A glutamate at the very end of the target chain sat where the antibody's heavy and light chains met, offering both a negative charge and backbone atoms for hydrogen bonding. The target was the SSB domain of single-stranded DNA-binding protein from Staphylococcus aureus, and the binder was an antibody Fv. Every structure and binding effect described here was computed, not measured.

Target sequence: MLNRTILVGRLTRDPELRTTQSGVNVASFTLAVNRTFTNAQGEREADFINIIVFKKQAENVNKYLSKGSLAGVDGRLQTRNYENKEGQRVYVTEVVADSIQFLE

Starting binder: VH: QVQLVQSGAEVKKPGASVKVSCKGSGYTFTSSRIHWVRQAPGQRLEWIGEIYPKKGAPYYNQKFKGRVTLTVDISASTAYMELSSLRSEDTAVYYCARLRFDFTTGTYRAVWGQGTLVTVSS VL: DVVMTQSPLSLPVTPGEPASISCRSSQSRSPIFAALLFNWYLQKPGQSPQLLIYGGSNRASGVPDRFSGSGSGTDFTLKISRVEAEDVGVYYCMQRLLLSATFGQGTKVEIK

A model of the two together, with the target as the first chain:
């Protein structure tokens, strides 16, 4: 089935790098994606999209990107959920990047 | 005003090294990558590599890997390109450049240094 | 191993005439972002390069509207609707791939 997400934006924070139990590197970050229009108050709002990326690209993201970096993301939407400390089911939507392009 | 000001021309012998400086001003030095590009006489522009000052992480064109070293001095807002084992083919003008997208204006801004002539001759 | 191929390599023009320069990339890892990675630079005689067009089609600040860029994928075009004497110099296309950048051979525009 078709699932494709394409984003250009800036990192809101430095990426976080971790390694899975099987030894796979995973990087995560949030991308601020500006809307193409301004609202009624003349302000350009942004969407904040969670990104994860694996393996070599995770290493590259961690090494070469930081807060404020401009990046392109080509990937797919993925959902997951977990139970928080208060017993509530939390649903997270994120983009699993197939490729990351450095744009600056 | 954003500026990149480079060190002066150099004359070197084959086998020597050269270190070209590029001082940035008018912006937050750590916020942008610095690219290095050269141009031999009558030849095309050739990308050498880039460095991200905040991370200190250089990335090199494979052609120059092992002979080029990119570094920064954040306190001096200065980037450096060092090229070792110089050959006559390395005679070129060496440029530093900064490219940044400004979401407020929706435009890219590019600033190039004035260039540094490096002449390698016996 | 990206190769950027410009055509023509030499372009003599009469002032007031249109000019067109093409550039082809040998590959694009991410076709969706190909235009965003694609810039045109002008190097006037004795000067540093200056950005003309970024993202395939957007004029940089201070660039006259007689310059326009178009294209997608691996094929891009720079057009000058009416060449002026100040437009002489060498025009370079450039594409980034991942962290690296590659320039075309250059197109020398000169007044005939």
């Amino acid at each position: 089935m078709l699932n494709r997400t394409i984003l250009v934006g800036r990192l809101t924070r430095d990426p976080e790098l971790r390694t899975t139990q099987s030894g796979v590197n995973v990087a995560s970050f949030t991308l601020a994606v500006n809307r193409t229009f301004t609202n009624a108050q003349g302000e350009r709002e942004a969407d904040f999209i969670n990104i994860i990326v694996f393996k070599k690209q995770a290493e590259n993201v961690n090494k070469y990107l930081s807060k404020g970096s401009l990046a392109g993301v080509d990937g797919r939407l993925q959902t997951r959920n977990y139970e928080n400390k208060e017993g509530q089911r939390v649903y997270v939507t994120e983009v699993v990047a197939d490729s990351i392009q450095f744009l600056e | 005003q954003v500026q990149l000001v480079q060190s002066g021309a150099e004359v070197k012998k084959p086998g020597a090294s050269v270190k070209v400086s590029c001082k940035g001003s008018g912006y937050t030095f750590t916020s942008s990558r610095i690219h290095w590009v050269r141009q031999a006489p009558g030849q095309r522009l050739e990308w050498i590599g880039e460095i991200y000052p905040k991370k200190g992480a250089p990335y090199y064109n494979q052609k120059f890997k092992g002979r080029v070293t990119l570094t920064v001095d954040i306190s001096a807002s200065t980037a450096y390109m060092e090229l070792s084992s110089l050959r006559s083919e390395d005679t070129a003008v060496y440029y530093c450049a900064r490219l940044r997208f400004d979401f407020t204006t929706g435009t890219y801004r590019a600033v190039w240094g004035q260039g540094t002539l490096v002449t390698v001759s016996s | 191993d990206v190769v950027m191929t410009q055509s023509p390599l030499s372009l003599p023009v009469t002032p007031g005439e249109p000019a067109s320069i093409s550039c082809r990339s040998s590959q694009s890892r991410s076709p969706i972002f190909a235009a965003l990675l694609f810039n045109w630079y002008l190097q006037k005689p004795g000067q540093s390069p200056q950005l003309l067009i970024y993202g395939g089609s957007n004029r940089a600040s201070g660039v006259p509207d007689r310059f326009s860029g178009s294209g997608s994928g691996t094929d891009f075009t720079l057009k000058i609707s009416r060449v002026e004497a100040e437009d002489v110099g060498v025009y370079y296309c450039m594409q980034r791939l991942l962290l690296s950048a590659t320039f075309g051979q250059g197109t020398k525009v000169e007044i005939k």

Binder residues are marked HC (heavy chain) or LC (light chain) and numbered sequentially along each chain; unmarked residues belong to the target.

At the start, that glutamate, Glu104, formed a salt bridge with HC Arg100, which also lay near the like-charged Arg10. The second HC loop covered Tyr64 and Ser66, while the first LC loop rested on strands bearing Ile6, Val8 and Gln101.

In silico, the affinity of the HC p.Phe103Leu, LC p.Arg96Lys variant was on par with the starting design. The smaller leucine gave up the ring's contacts with Asn34 and Leu70, while lysine preserved arginine's hydrogen bond to the Glu104 backbone and leaned against that residue. The lost packing was apparently minor or offset.

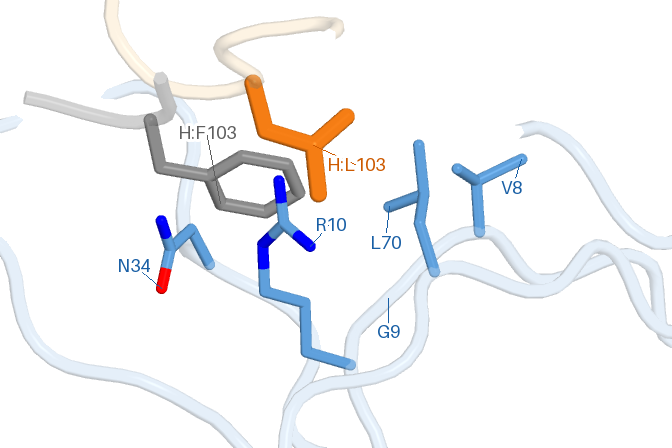
HC p.Phe103Leu, with the old side chain gray, the new one orange, and target residues including Arg10, Asn34 and Leu70 blue. Dashes in these pictures mark polar contacts in a single prediction; only those that persist from model to model count as bonds in the text.

Next came HC p.Arg100Tyr with LC p.Arg29Leu, whose predicted binding also matched the start. Tyrosine removed the positive charge beside Arg10 but sacrificed the Glu104 salt bridge, effects that may have cancelled. LC position 29 made no lasting contact with either side chain.

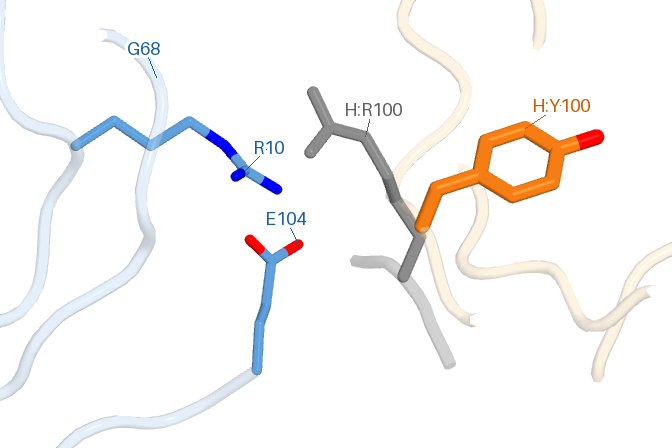
HC p.Arg100Tyr beside Arg10, Gly68 and Glu104.

Carrying HC p.Tyr52Asn, the binder was predicted to bind better, and it became the running best. Tyrosine had lain against Tyr64 and Ser66 and hydrogen-bonded to the serine. Asparagine kept that bond and traded the packing for a hydrogen bond to the Tyr64 backbone. Because this change stood alone, it earned the credit; a short amide probably fitted the exposed backbone better than a bulky ring.

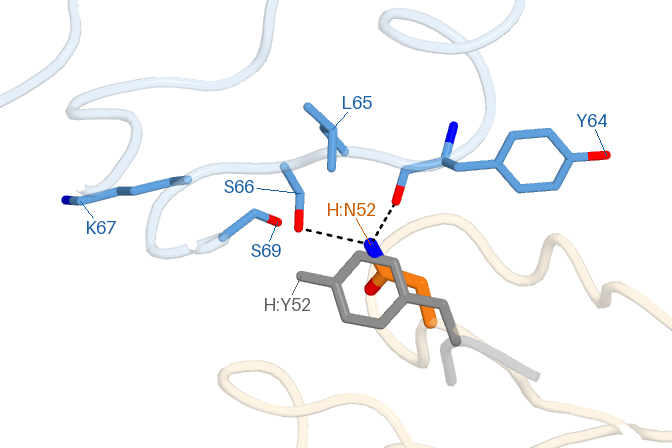
HC p.Tyr52Asn beside Tyr64, Leu65 and Ser66.

With HC p.Phe103Leu and LC p.Leu98Gln, the modelled binder bound slightly more readily, and both changes were kept. HC Leu103 only grazed Asn34, where the ring had packed. LC position 98 exchanged a hydrogen bond from its own backbone to Gln101 for one to the Ile100 backbone. Glutamine's polar side chain plausibly helped, although neither change was tested alone.

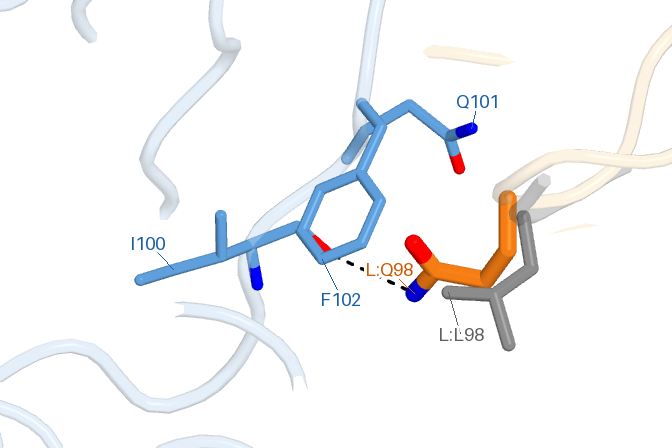
LC p.Leu98Gln beside Ile100, Gln101 and Phe102.

Modelling suggested that, upon LC p.Arg96Lys and LC p.Leu97Gly, the binder retained its affinity, so the running best stood. Lysine again held the Glu104 backbone. The leucine had only brushed Gln101, and glycine brushed Phe102 instead, so removing that side chain probably cost little.

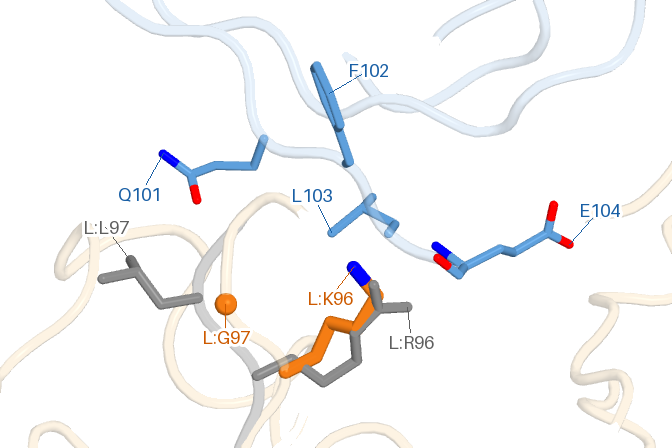
LC p.Arg96Lys and LC p.Leu97Gly along Gln101 to Glu104.

For HC p.His35Ala with LC p.Gln98Tyr, computed affinity declined relative to the running best. Alanine lost a faint contact with Glu104. Tyrosine dropped the Ile100 bond but spread over Gln57, Asn60 and Phe102, adding hydrogen bonds. Across the interface, however, HC Asn52 lost its bonds to Tyr64 and Ser66, and HC Lys54 its salt bridge with Asp14. Those distant losses may have outweighed the local gains.

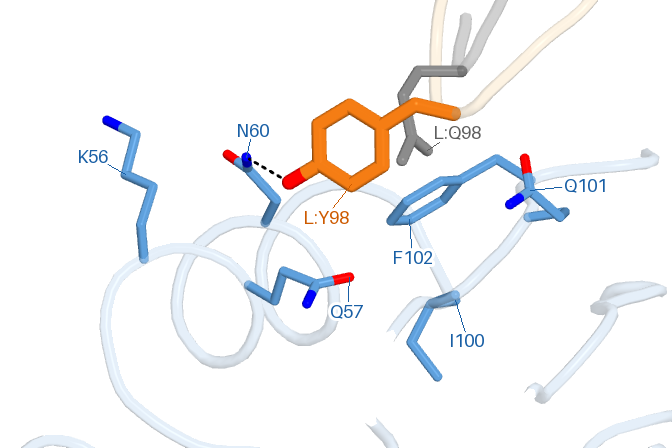
LC p.Gln98Tyr among Gln57, Asn60, Ile100 and Phe102.

The next variant combined HC p.Arg33Ile, HC p.Arg100His and LC p.Gln98Asn, and its predicted binding was weaker than the running best's. Isoleucine could not replace arginine's hydrogen bond to the Tyr64 backbone. Histidine hydrogen-bonded to Arg10 and Glu104 but surrendered the salt bridge and a bond to the Gly68 backbone, while asparagine lost the Ile100 bond. No single change could be blamed.

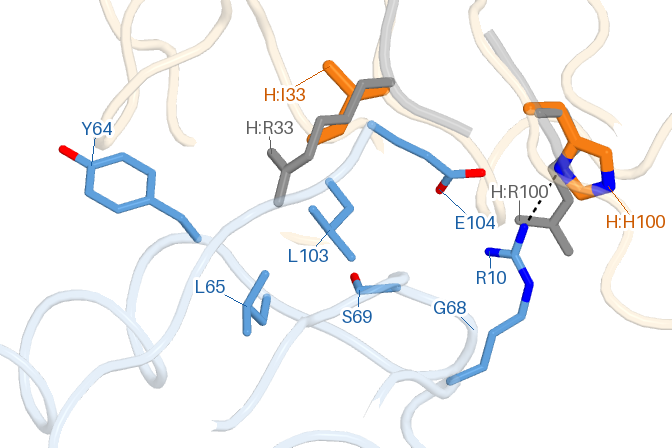
HC p.Arg100His and HC p.Arg33Ile with Arg10, Tyr64, Gly68 and Glu104.

Carrying HC p.His35Tyr and HC p.Arg100Gln, the binder was expected to bind like the running best, which stayed. HC position 35 still only skimmed Glu104, and glutamine kept none of arginine's contacts. HC Tyr108 gained hydrogen bonds to Arg10 and Glu104, perhaps compensating.

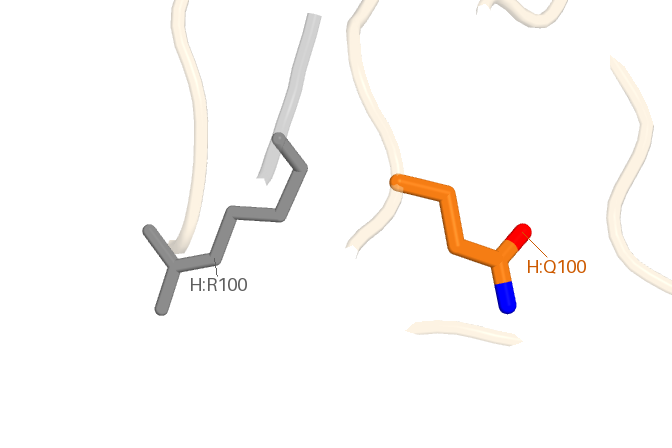
HC p.Arg100Gln, with the old binder overlaid on the new pose and no target residue near enough to draw.

Given HC p.Arg33Ile, HC p.Arg100His and LC p.Leu36Arg, the modelled binder bound less readily. The Tyr64 and Gly68 backbone bonds and the Glu104 salt bridge disappeared again, although the new LC arginine settled against Val8 and Leu103. This second decline with the same HC pair suggested that its lost polar contacts mattered in this background.

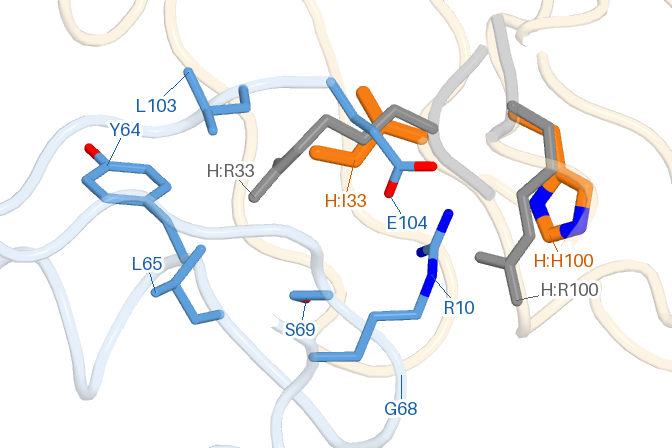
HC p.Arg100His and HC p.Arg33Ile near Arg10, Tyr64 and Glu104.

Modelling suggested that, upon HC p.Leu99Phe and LC p.Gln98Asn, the binder gained a little affinity, and both changes were carried forward. Phenylalanine, like leucine, hardly reached Glu104, and asparagine traded the Ile100 bond for light contact with Gln101 and Phe102. The contacts did not explain the gain.

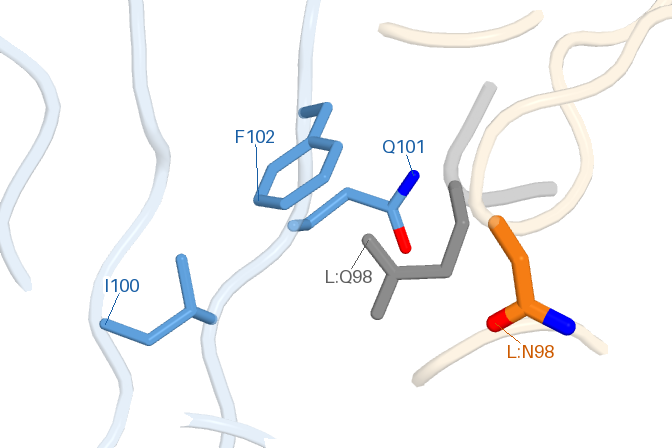
LC p.Gln98Asn beside Ile100, Gln101 and Phe102.

In silico, the LC p.Leu97Gly, LC p.Asn98Gln variant was on par with the running best and was not kept. Glycine's backbone bonded to Gln101, and the longer glutamine reached Gln57 and the Ile100 backbone. Meanwhile HC Arg33 switched its hydrogen bond from the backbone of Tyr64 to that of Glu104. Extra hydrogen bonds may add little when they merely replace bonds to water.

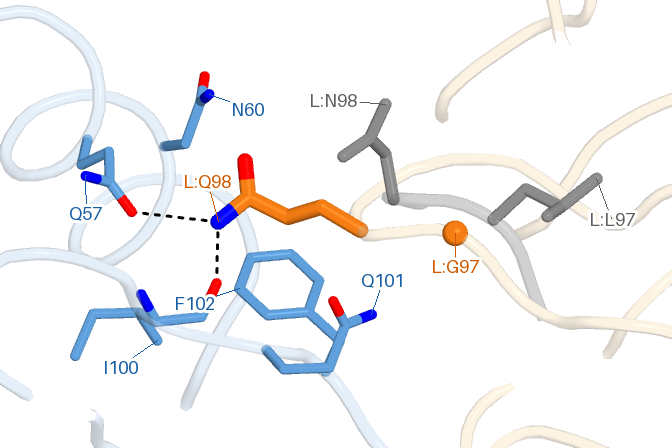
LC p.Asn98Gln and LC p.Leu97Gly with Gln57, Ile100, Gln101 and Phe102.

For HC p.Arg100Glu with LC p.Asn98Ile, predicted binding was far weaker than the running best's. Glutamate might have been expected to pair with Arg10, but it lost arginine's packing there and made only glancing contact with Glu104, another acid. Isoleucine sat loosely by Ile100, Gln101 and Phe102, with no polar side chain to offer. Charge repulsion, the missing amide or both could have been responsible.

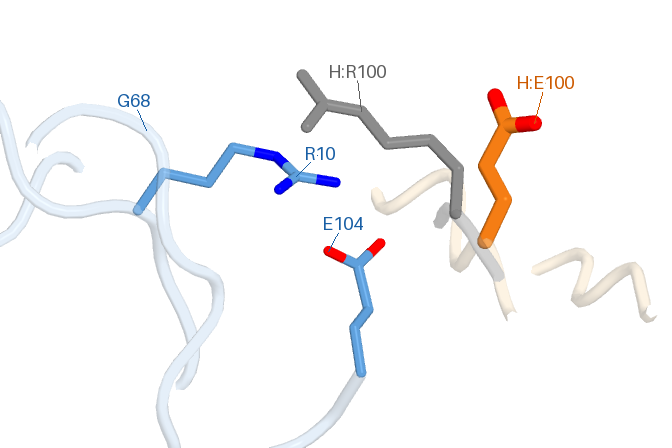
HC p.Arg100Glu beside Arg10, Gly68 and Glu104.

Carrying LC p.Leu37Ala alone, the binder was predicted to bind far worse. Leucine had rested against Gln101 and Leu103, whereas alanine scarcely reached Leu103. The binder shifted on the target, and HC Asn52 lost its bonds to Tyr64 and Ser66. The leucine's bulk seemed to brace the orientation on which those distant contacts depended.

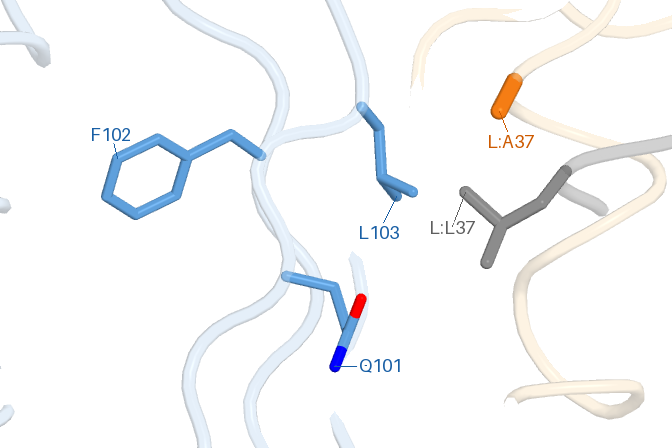
LC p.Leu37Ala beside Gln101, Phe102 and Leu103.

With HC p.Phe101Tyr, LC p.Arg96Lys and LC p.Leu97Gly, the modelled binder bound more readily and became the running best. Tyrosine kept phenylalanine's contact with Leu70 and its backbone bonds to Arg10 and Glu104, lysine still held Glu104, and glycine lightly met Gln101 and Phe102. Neighbouring LC Asn98 gained hydrogen bonds to Gln101 and the Ile100 backbone, perhaps freed by glycine's flexibility. The LC pair had been neutral earlier, but in a different background, so tyrosine could not take sole credit.

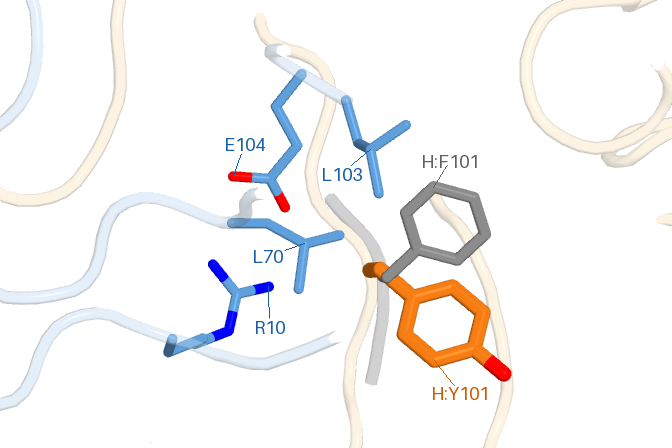
HC p.Phe101Tyr among Arg10, Leu70, Leu103 and Glu104.

Modelling suggested that, upon LC p.Ile32Arg and LC p.Leu37Tyr, the binder lost affinity. Isoleucine had lain against Arg4 and Ile6; arginine gained a salt bridge with Asp74 but brought positive charge close to Arg4. Tyrosine extended leucine's Gln101 contact with bonds to the backbone from Phe102 to Glu104, while LC Asn98 lost its Gln101 bond. Repulsion or crowding may have outweighed the additions.

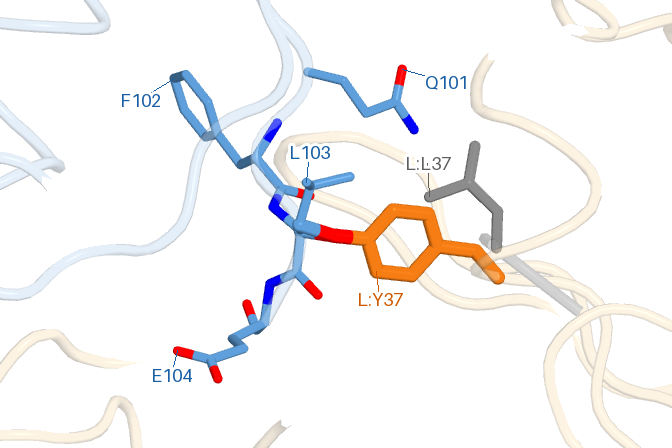
LC p.Leu37Tyr along Gln101 to Glu104.

The computed affinity of the HC p.Arg33Val, HC p.Arg100His variant was level with the running best, which stood. Valine only brushed Glu104, and histidine brushed Arg10 and Glu104. By this stage HC Arg33 no longer bonded to Tyr64, nor HC Arg100 to Glu104, which may explain why replacing them cost less than the similar isoleucine and histidine pair had.

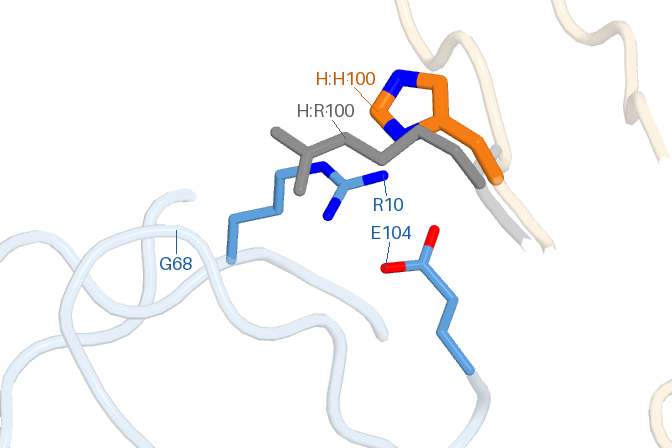
HC p.Arg100His beside Arg10, Gly68 and Glu104.

Next came HC p.Lys54Thr with LC p.Lys96His, whose predicted binding matched the running best without displacing it. Threonine stayed against Ser66 but lost the Asp14 salt bridge, and histidine lost the bond to the Glu104 backbone. Neither interaction appeared essential here.

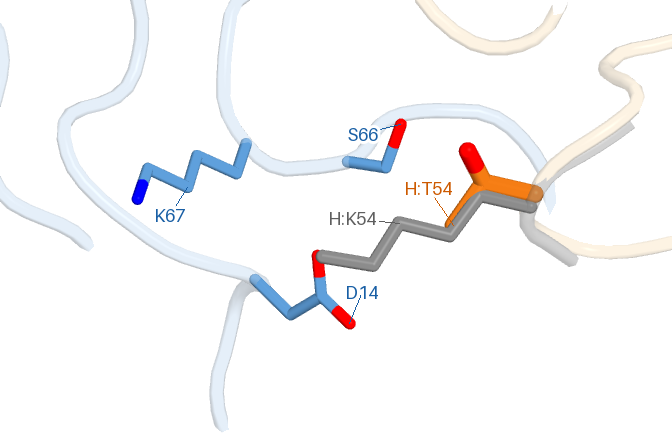
HC p.Lys54Thr beside Asp14, Ser66 and Lys67.

Carrying HC p.Arg33Pro and LC p.Lys96Arg, the binder was expected to bind like the running best, and neither change was kept. Proline nestled against Glu104, where HC Arg33 had made only faint contact. Arginine preserved lysine's bond to the Glu104 backbone, again suggesting that the two were interchangeable at LC position 96.

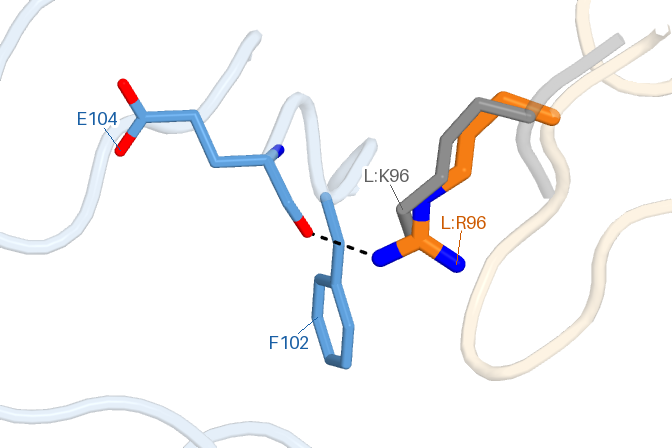
LC p.Lys96Arg beside Phe102 and Glu104.

The best design overall therefore carried HC p.Tyr52Asn, p.Leu99Phe, p.Phe101Tyr and p.Phe103Leu, together with LC p.Arg96Lys, p.Leu97Gly and p.Leu98Asn. It was predicted to bind far better than the start, with a confidently modelled interface.

Final binder: VH: QVQLVQSGAEVKKPGASVKVSCKGSGYTFTSSRIHWVRQAPGQRLEWIGEINPKKGAPYYNQKFKGRVTLTVDISASTAYMELSSLRSEDTAVYYCARFRYDLTTGTYRAVWGQGTLVTVSS VL: DVVMTQSPLSLPVTPGEPASISCRSSQSRSPIFAALLFNWYLQKPGQSPQLLIYGGSNRASGVPDRFSGSGSGTDFTLKISRVEAEDVGVYYCMQKGNLSATFGQGTKVEIK

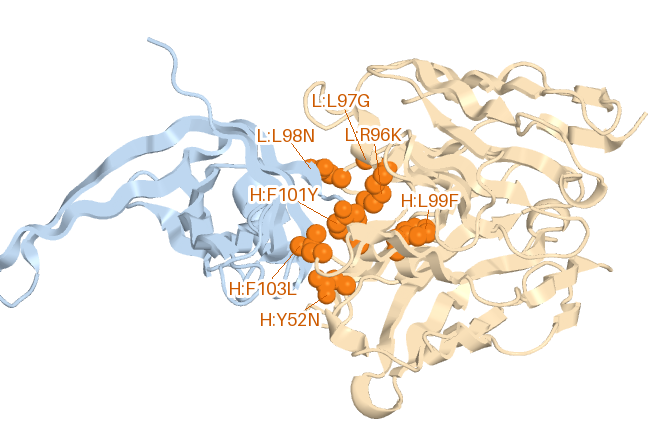
The whole final complex, with the target pale blue, the binder pale orange, and side chains that differ from the start as orange spheres.

The predictions favored a binder that combined short polar side chains against exposed target backbone with hydrophobic support nearby. The clearest preferences were asparagine at HC position 52, bonding to Tyr64 and Ser66, and leucine at LC position 37, against Gln101. An amide at LC position 98 suited the stretch from Ile100 to Phe102, although it was never tested alone. An aromatic residue at HC position 101 covered Leu70 while its backbone held Arg10 and Glu104. LC Phe33 over Ile6 and Val8, and HC Tyr59 and LC Leu99 around Tyr64, supplied further packing but were never varied.

The predictions tolerated lysine, arginine or histidine at LC position 96 and, depending on the background, several neutral residues at HC position 100. They argued most directly against shrinking LC Leu37 to alanine. Less certainly, because the changes came in combination, they disfavored an acid at HC position 100 near Glu104, arginine at LC position 32 near Arg4, tyrosine at LC position 37, and tyrosine or isoleucine at LC position 98. They also disfavored variants that gained contacts elsewhere while losing the hold of HC Asn52 on Tyr64 and Ser66.